# Redesigning a minibinder against an Alphaproteobacteria tail assembly chaperone

The target was a tail assembly chaperone from Alphaproteobacteria.

Target sequence: MSNKVKGKIDFDVDGETYTLQFTANGFCELEAESGLTPGQFLKRLEDRGDEDLSFKDVRLLFWAGLQEHHEDLTQRDAGRLITDIGGIVVALEKLGEAVNLSMPDAPKGGKGKAGKKPAKRTQTGRRSSKAG

Starting binder sequence: MSLEERRRELFRELRENVLRIAREKMSPEDYRRFARRVSRHPPDRNSLKGFFILILFALIFLAYYLN

Predicted structure:
Amino acid sequence: MSNKVKGKIDFDVDGETYTLQFTANGFCELEAESGLTPGQFLKRLEDRGDEDLSFKDVRLLFWAGLQEHHEDLTQRDAGRLITDIGGIVVALEKLGEAVNLSMPDAPKGGKGKAGKKPAKRTQTGRRSSKAG
Amino acid sequence: MSLEERRRELFRELRENVLRIAREKMSPEDYRRFARRVSRHPPDRNSLKGFFILILFALIFLAYYLN
């Protein structure tokens, strides 16, 4: 019995229902627990050059997504849940599904940041005068 | 629907959504760098890191646009 309301993904383990939902609170918990902003966390993953995905990193993100509805769960609890649902691949699928459901529509306020400048910035560098 | 096929569809859908939102929220220059970074981590069955990275990119946007 899964409820897909506003980026919520439910799953059952041993007769108990758990809910994944990423909110601003979950992101704050991720930063507090890791000492890294989400952007720094991402950069560290990219800089490692490692082909394998770390269980610890998936566990941390999975744990963060559980905090809104299960604030008492530890990272070790999240690790056991990952194992019980079928492993990292299943956990990533649930994470991706939850995040995808939380994706906002295009902003209605307009595209003020959308600077349509197709110039590739050739080697001219500065905006010195275009001695035309 | 095998589990593998569902995962591939989810990867593709997430990638499309992440790139769409990035195009709307980033400058064109930043978007090109972002899209290039994403293309280095293809979301296929042999690259779970790429999928995780896409999830993280999506979470960064959620963190900024939820608050």

All structures and binding changes described here were predicted computationally, not measured.

## V18H and M26Q

The first design, V18H with M26Q, was a far poorer predicted binder than the starting sequence, which remained the parent. V18, on the binder's first helix, had only grazed target M103, and the loop residue M26 had no consistent target contact. The variant could not be placed confidently on the target, and such sparse contacts did not explain the loss.

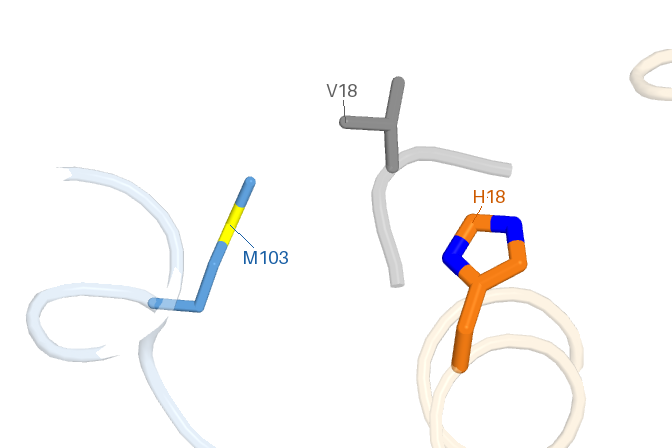
V18H overlaid on the parent's pose, with the old side chain in gray, the new one in orange and target M103 in blue. These views use one predicted model apiece and draw its polar contacts as dashes; the text goes by what most predictions agree on, which may be fewer bonds.

## R32S and F52I

Combining R32S with F52I gave a poorer predicted binder. Position 32, on helix 2, made no lasting target contact in either form. F52, on helix 3, had nestled among target F41, L45, L53, D57, V58, L61 and L92, whereas isoleucine reached only L53, V58 and L92. Its beta-branched shape may have fitted this mostly hydrophobic pocket less well, though F52I was not tested alone.

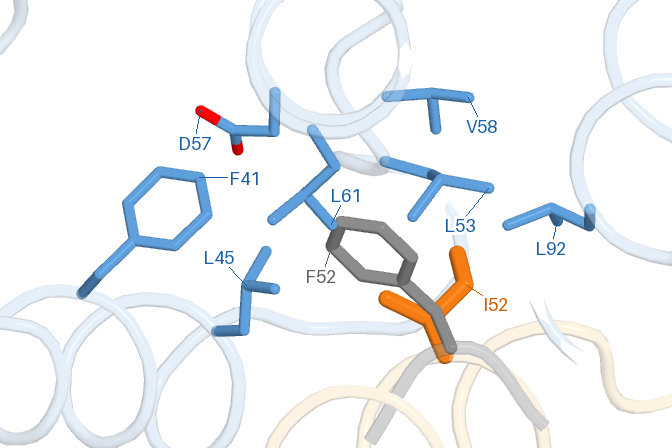
F52I among target F41, L45, L53, V58, L61 and L92.

## A58V and L59I

A58V and L59I, both on helix 3, left predicted binding about the same. V58 kept alanine's contact with target M103 and added V99, while I59 met the same target residues as leucine: F22, F27, L61 and V99. This nonpolar patch seemed to tolerate conservative changes, but neither was kept.

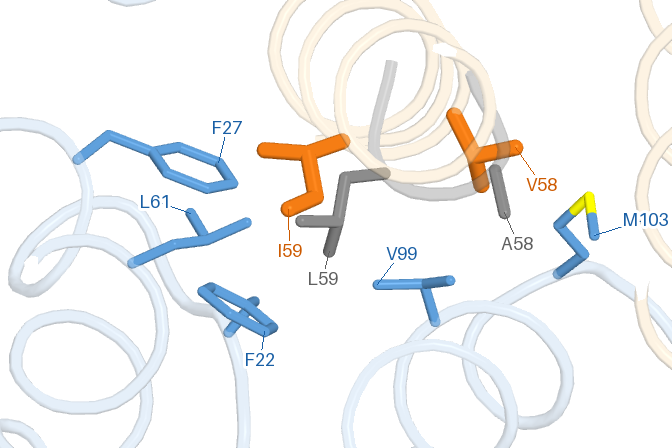
A58V and L59I beside target F22, F27, L61, V99 and M103.

## L10T and E13A

With L10T and E13A on helix 1, the design was about as good a predicted binder as the parent sequence. T10 still lay against target E93, G96 and E97, and added a hydrogen bond to E93. A13 lost the glutamate's hydrogen bond to target N100. The effects may have cancelled, or both may have been small.

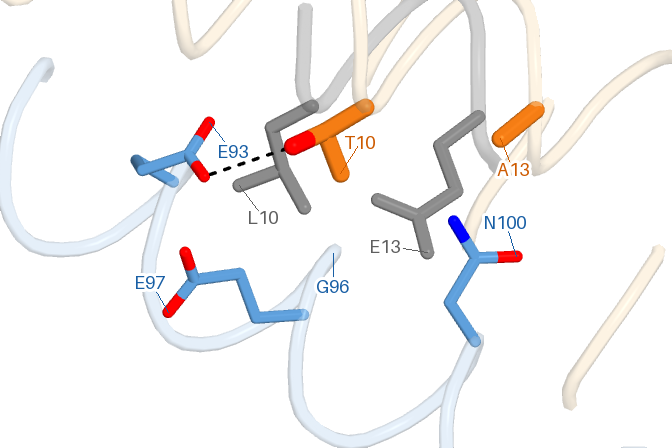
L10T and E13A near target E93, G96, E97 and N100.

## K25H, L59R and L62Y

The design carrying K25H, L59R and L62Y was a poorer predicted binder. Position 25 stayed off the interface. R59 held on to target F22, F27 and V99 but lost L61, and Y62, also on helix 3, kept target S102 but lost M103. Placing arginine's charge in a hydrophobic patch was a plausible cause, although the tyrosine could have contributed.

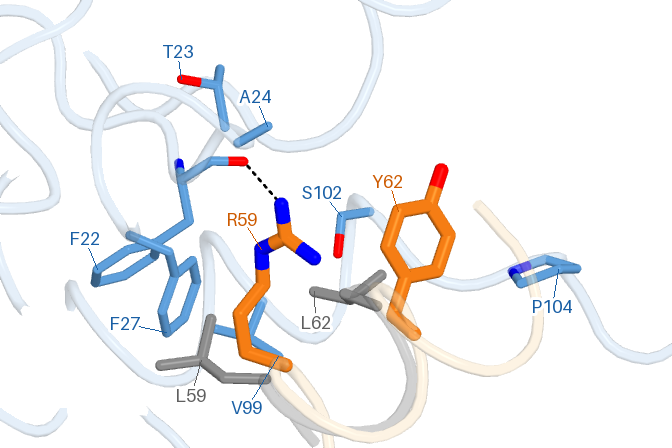
L59R and L62Y with target F22, F27, V99, S102 and P104.

## H41Y

On its own, H41Y made little difference to predicted binding and was not retained. The histidine, in a binder loop, had just brushed target E46, and tyrosine formed a hydrogen bond to it. Elsewhere, binder F52 lost touch with target F41. An extra hydrogen bond did not guarantee a net gain.

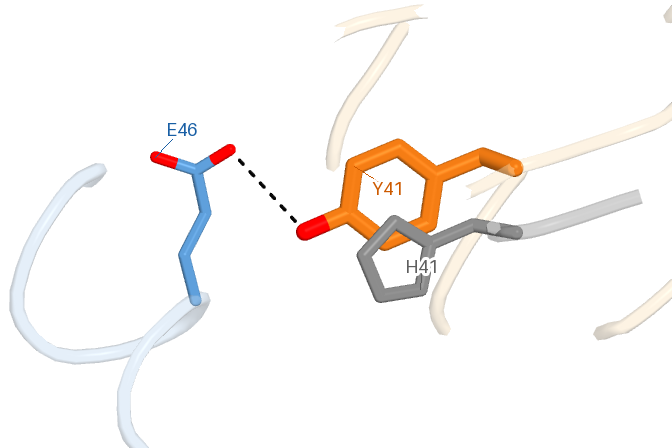
H41Y next to target E46.

## R7E, L10S and I53M

R7E, L10S and I53M together produced a poorer predicted binder. On helix 3, M53 extended isoleucine's contact with target L42 to L45 and E46. On helix 1, however, S10 only skimmed target E93, where leucine had covered E93, G96 and E97. E7 traded packing against target E93 for a backbone hydrogen bond and brought like charges together. Those helix 1 changes probably outweighed methionine's longer reach.

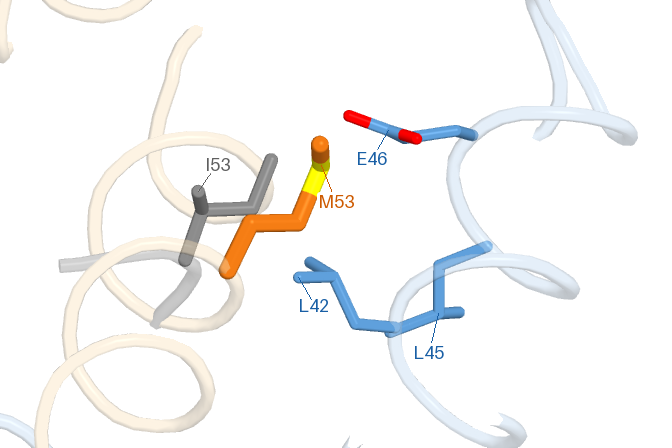
I53M against target L42, L45 and E46.

## R7L, K49R and A63I

The design with R7L, K49R and A63I was a better predicted binder and became the parent sequence. L7 rested on target L92 as well as E93. On helix 3, R49 kept lysine's hydrogen bond to the target backbone at L45, added another at G49, and lay against G49 and D50. I63 reached beyond target F27 to P38.

Arginine can donate hydrogen bonds to several backbone carbonyls at once, and leucine and isoleucine suit nonpolar neighbors. Any of these substitutions could have driven the gain.

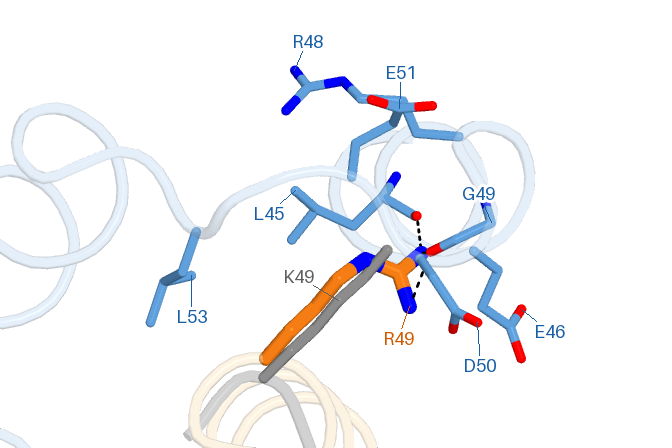
K49R alongside target L45, E46, G49 and D50.

## R6Y, V18A and R37K

Adding R6Y, V18A and R37K made a far poorer predicted binder, with no reliable bound structure. In the parent sequence, R6 on helix 1 and R37 on helix 2 had formed salt bridges with target E93 and E46, respectively, while V18 lightly touched target M103. Tyrosine could not replace a positive charge, which may have mattered. V18 had also changed in the first design, hinting at a role in the binder's own fold.

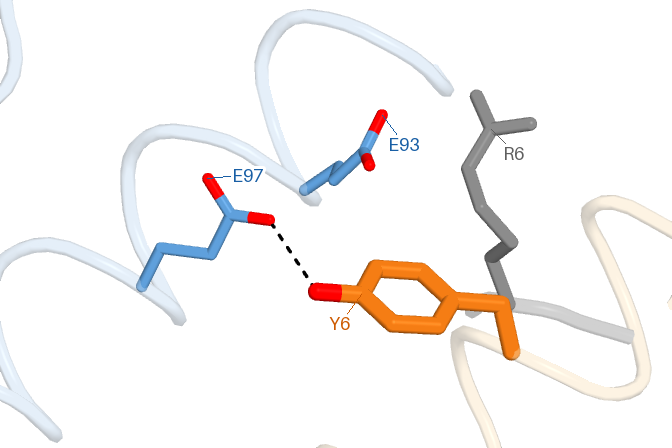
R6Y near target E93 and E97.

## L10Y, L56F and F57R

L10Y, L56F and F57R yielded a much poorer predicted binder. Y10 gained a hydrogen bond to target E97 but left G96. On helix 3, F56 added target F27, L30 and P38 to leucine's contacts, and R57 stayed on target L42 while forming a salt bridge with E46.

Meanwhile, binder H41 lost its hydrogen bond to target E46, and binder I53 came off target L42. The bulkier rings at 10 and 56 may have disturbed the fit despite making new contacts.

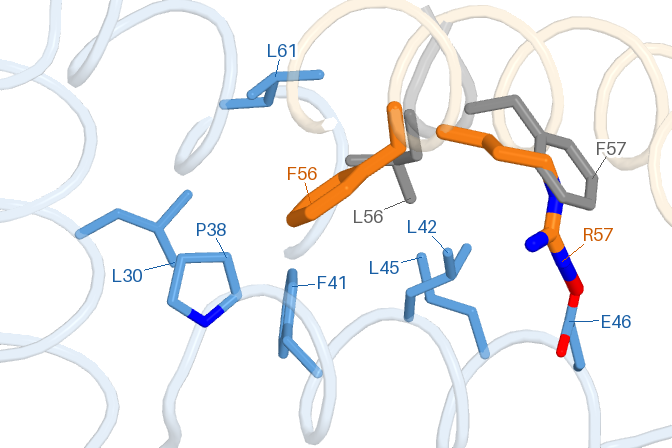
L56F and F57R among target L30, P38, F41, L42 and E46.

## E13S and H41Y

Pairing E13S with H41Y gave a better predicted binder, and both were carried forward. In this parent sequence, E13 had scarcely reached target N100, whereas the short serine formed a hydrogen bond with it. Position 41 bonded to target E46 both before and after. That suggested serine as the source of the gain, but H41Y had been tested alone only in an earlier parent.

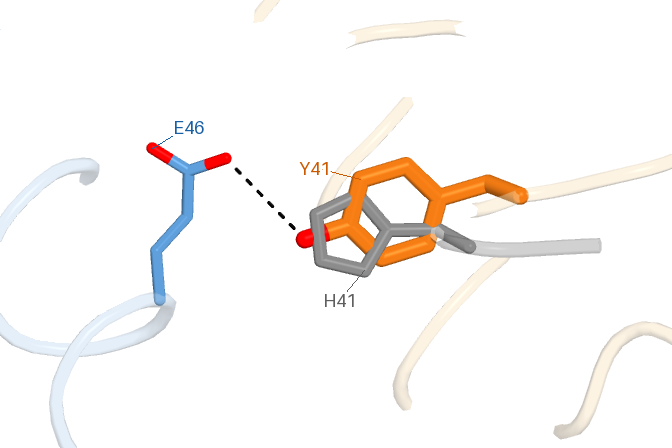
H41Y beside target E46.

## R37N, R49N and F52D

The combination of R37N, R49N and F52D was a far poorer predicted binder, and its position on the target was uncertain. It replaced the arginine paired with target E46, the arginine gripping the target backbone at L45 and G49, and the ring filling the hydrophobic pocket. Burying aspartate's charge would probably have been costly, though the effects could not be separated.

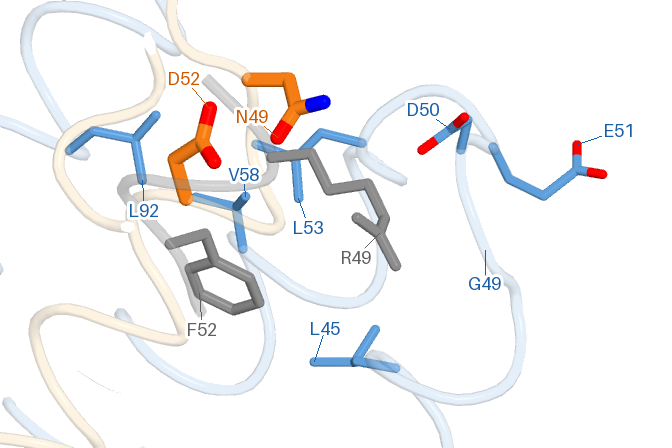
R49N and F52D overlaid on the parent's pose, near target L45, G49, L53, V58 and L92.

## D44E

D44E left predicted binding essentially unchanged and was not kept. Neither side chain at this loop position made persistent contact with the target, and the negative charge was conserved.

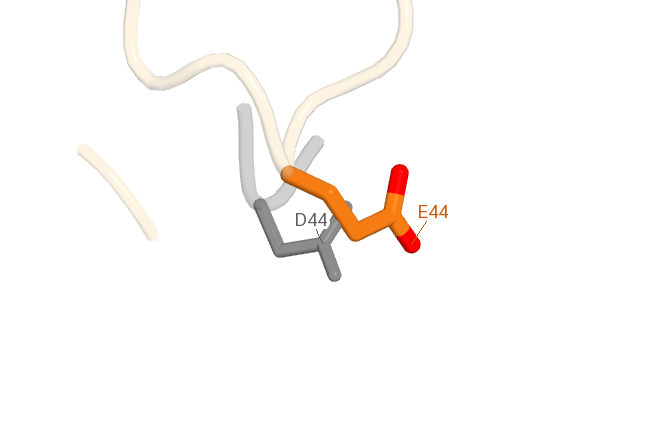
D44E, with no target residue close enough to be drawn.

## I53P

I53P alone made the design a far poorer predicted binder. Isoleucine had packed against target L42 and E46, while proline made only glancing contact with L42 and D50. Proline also lacks the backbone NH needed for helical hydrogen bonding, so it likely distorted helix 3 in the middle of the interface.

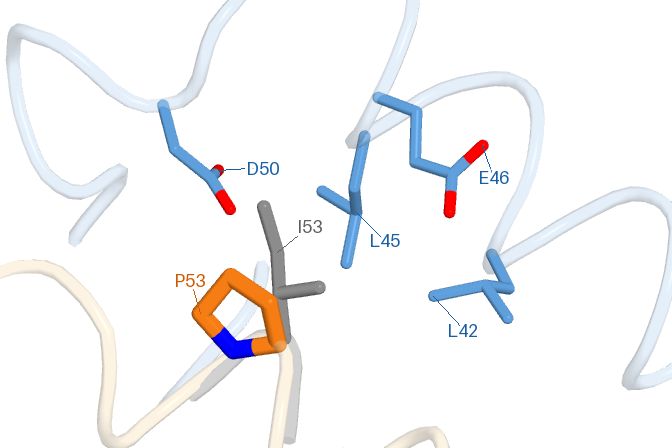
I53P facing target L42, L45, E46 and D50.

## F57R

By itself, F57R produced a better predicted binder, which became the parent sequence. Phenylalanine had leaned on target L42 and E46. Arginine kept the L42 contact and formed a salt bridge with E46, apparently suiting this mixed surface with its nonpolar stem and charged tip.

The gain came even though binder R37 and Y41 lost their bonds to E46 and binder R49 left target D50. It also suggested that L10Y or L56F lay behind the earlier loss involving F57R.

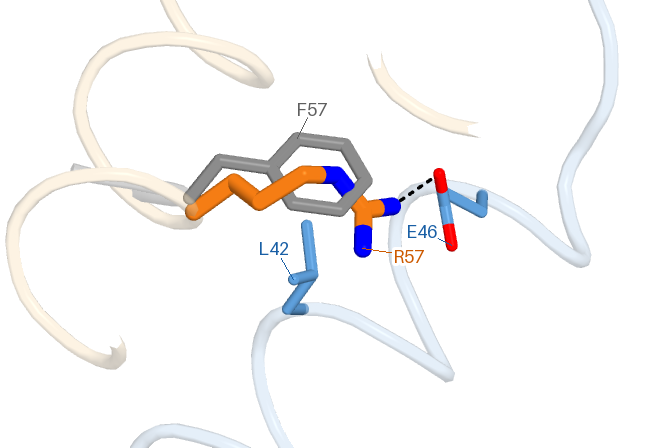
F57R against target L42 and E46.

## L3A, L10T and F52L

A design with L3A, L10T and F52L was a poorer predicted binder. At the start of helix 1, A3 retained only a trace of leucine's packing against target V89. T10 formed a hydrogen bond to target E93 but stopped packing against E93 and N100. L52 reached just target L45, D57 and L92, and binder F51 lost L92. Thinner packing across both helices was the likely cost.

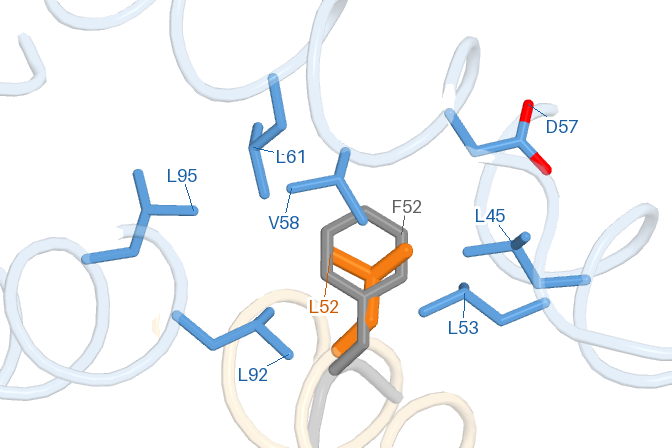
F52L among target L45, L53, D57, V58, L61 and L92.

## I21A and F52L

With I21A and F52L, predicted binding stayed roughly level, and the parent sequence was unchanged. A21, on helix 1, kept target P104 but lost M103, which binder N17 picked up. L52 touched only target L45, L53 and L92, while binder L48 gained contact with L53. Neighbors may have compensated, and the pocket did not seem to require an aromatic ring.

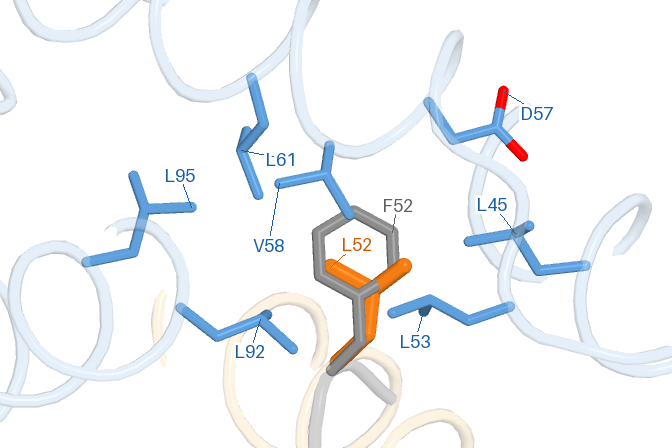
F52L with target L45, L53, V58, L92 and L95.

## L10T

Tested alone, L10T gave a poorer predicted binder. Leucine had spanned target E93, G96, E97 and N100. Threonine formed a hydrogen bond to E93 but packed only against G96 and E97, and binder R6 lost its salt bridge to E93.

The same substitution had been tolerated alongside E13A in the starting sequence, where it preserved leucine's contacts. Its cost therefore seemed to depend on the surrounding residues.

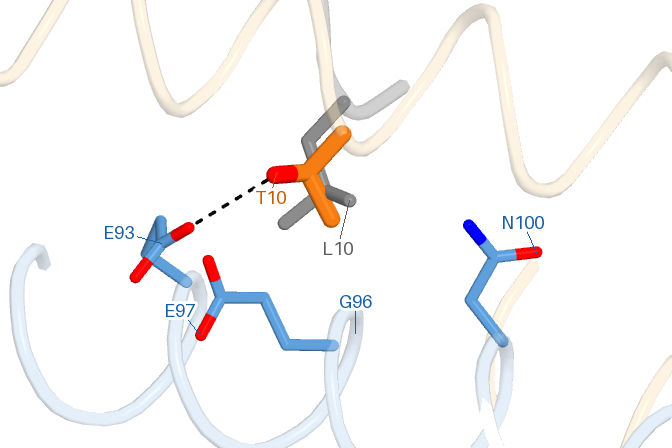
L10T beside target E93, G96, E97 and N100.

## The final design

The best design carried R7L, E13S, H41Y, K49R, F57R and A63I. It was a far better predicted binder than the starting sequence, with a confidently modelled interface.

Final binder sequence: MSLEERLRELFRSLRENVLRIAREKMSPEDYRRFARRVSRYPPDRNSLRGFFILILRALIFLIYYLN

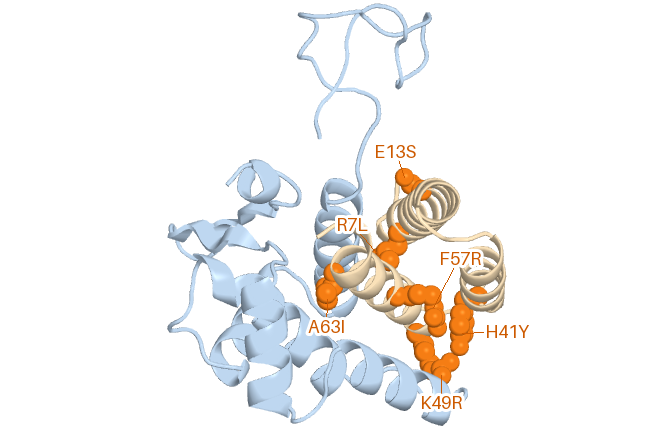
The final complex, with the target in pale blue, the binder in pale orange and side chains that differ from the start as orange spheres.

## What this target wants from a binder

The predictions favored an unbroken, largely hydrophobic helix 3. Binder F52 filled the pocket around target L45, V58 and L92, with leucine tolerated in one setting. Binder I53, L56 and I60 covered target L42, while binder L59 and I63 met the patch around target F27.

Beside this core, they favored arginine at binder position 57, pairing with target E46. This was the only gain traced to a single substitution. R49, which bonded to the target backbone, and I63 arrived as part of a favorable group.

On helix 1, the preferred design placed leucines at 7 and 10 along the target surface from V89 to N100. Binder R6 paired with target E93, and the uncharged polar S13 and N17 formed hydrogen bonds to target N100.

The predictions argued most directly against proline at binder position 53 and, in the final setting, threonine at 10. Evidence from combined substitutions also discouraged charges at 52 or 59, larger rings at 10 or 56, and replacing V18.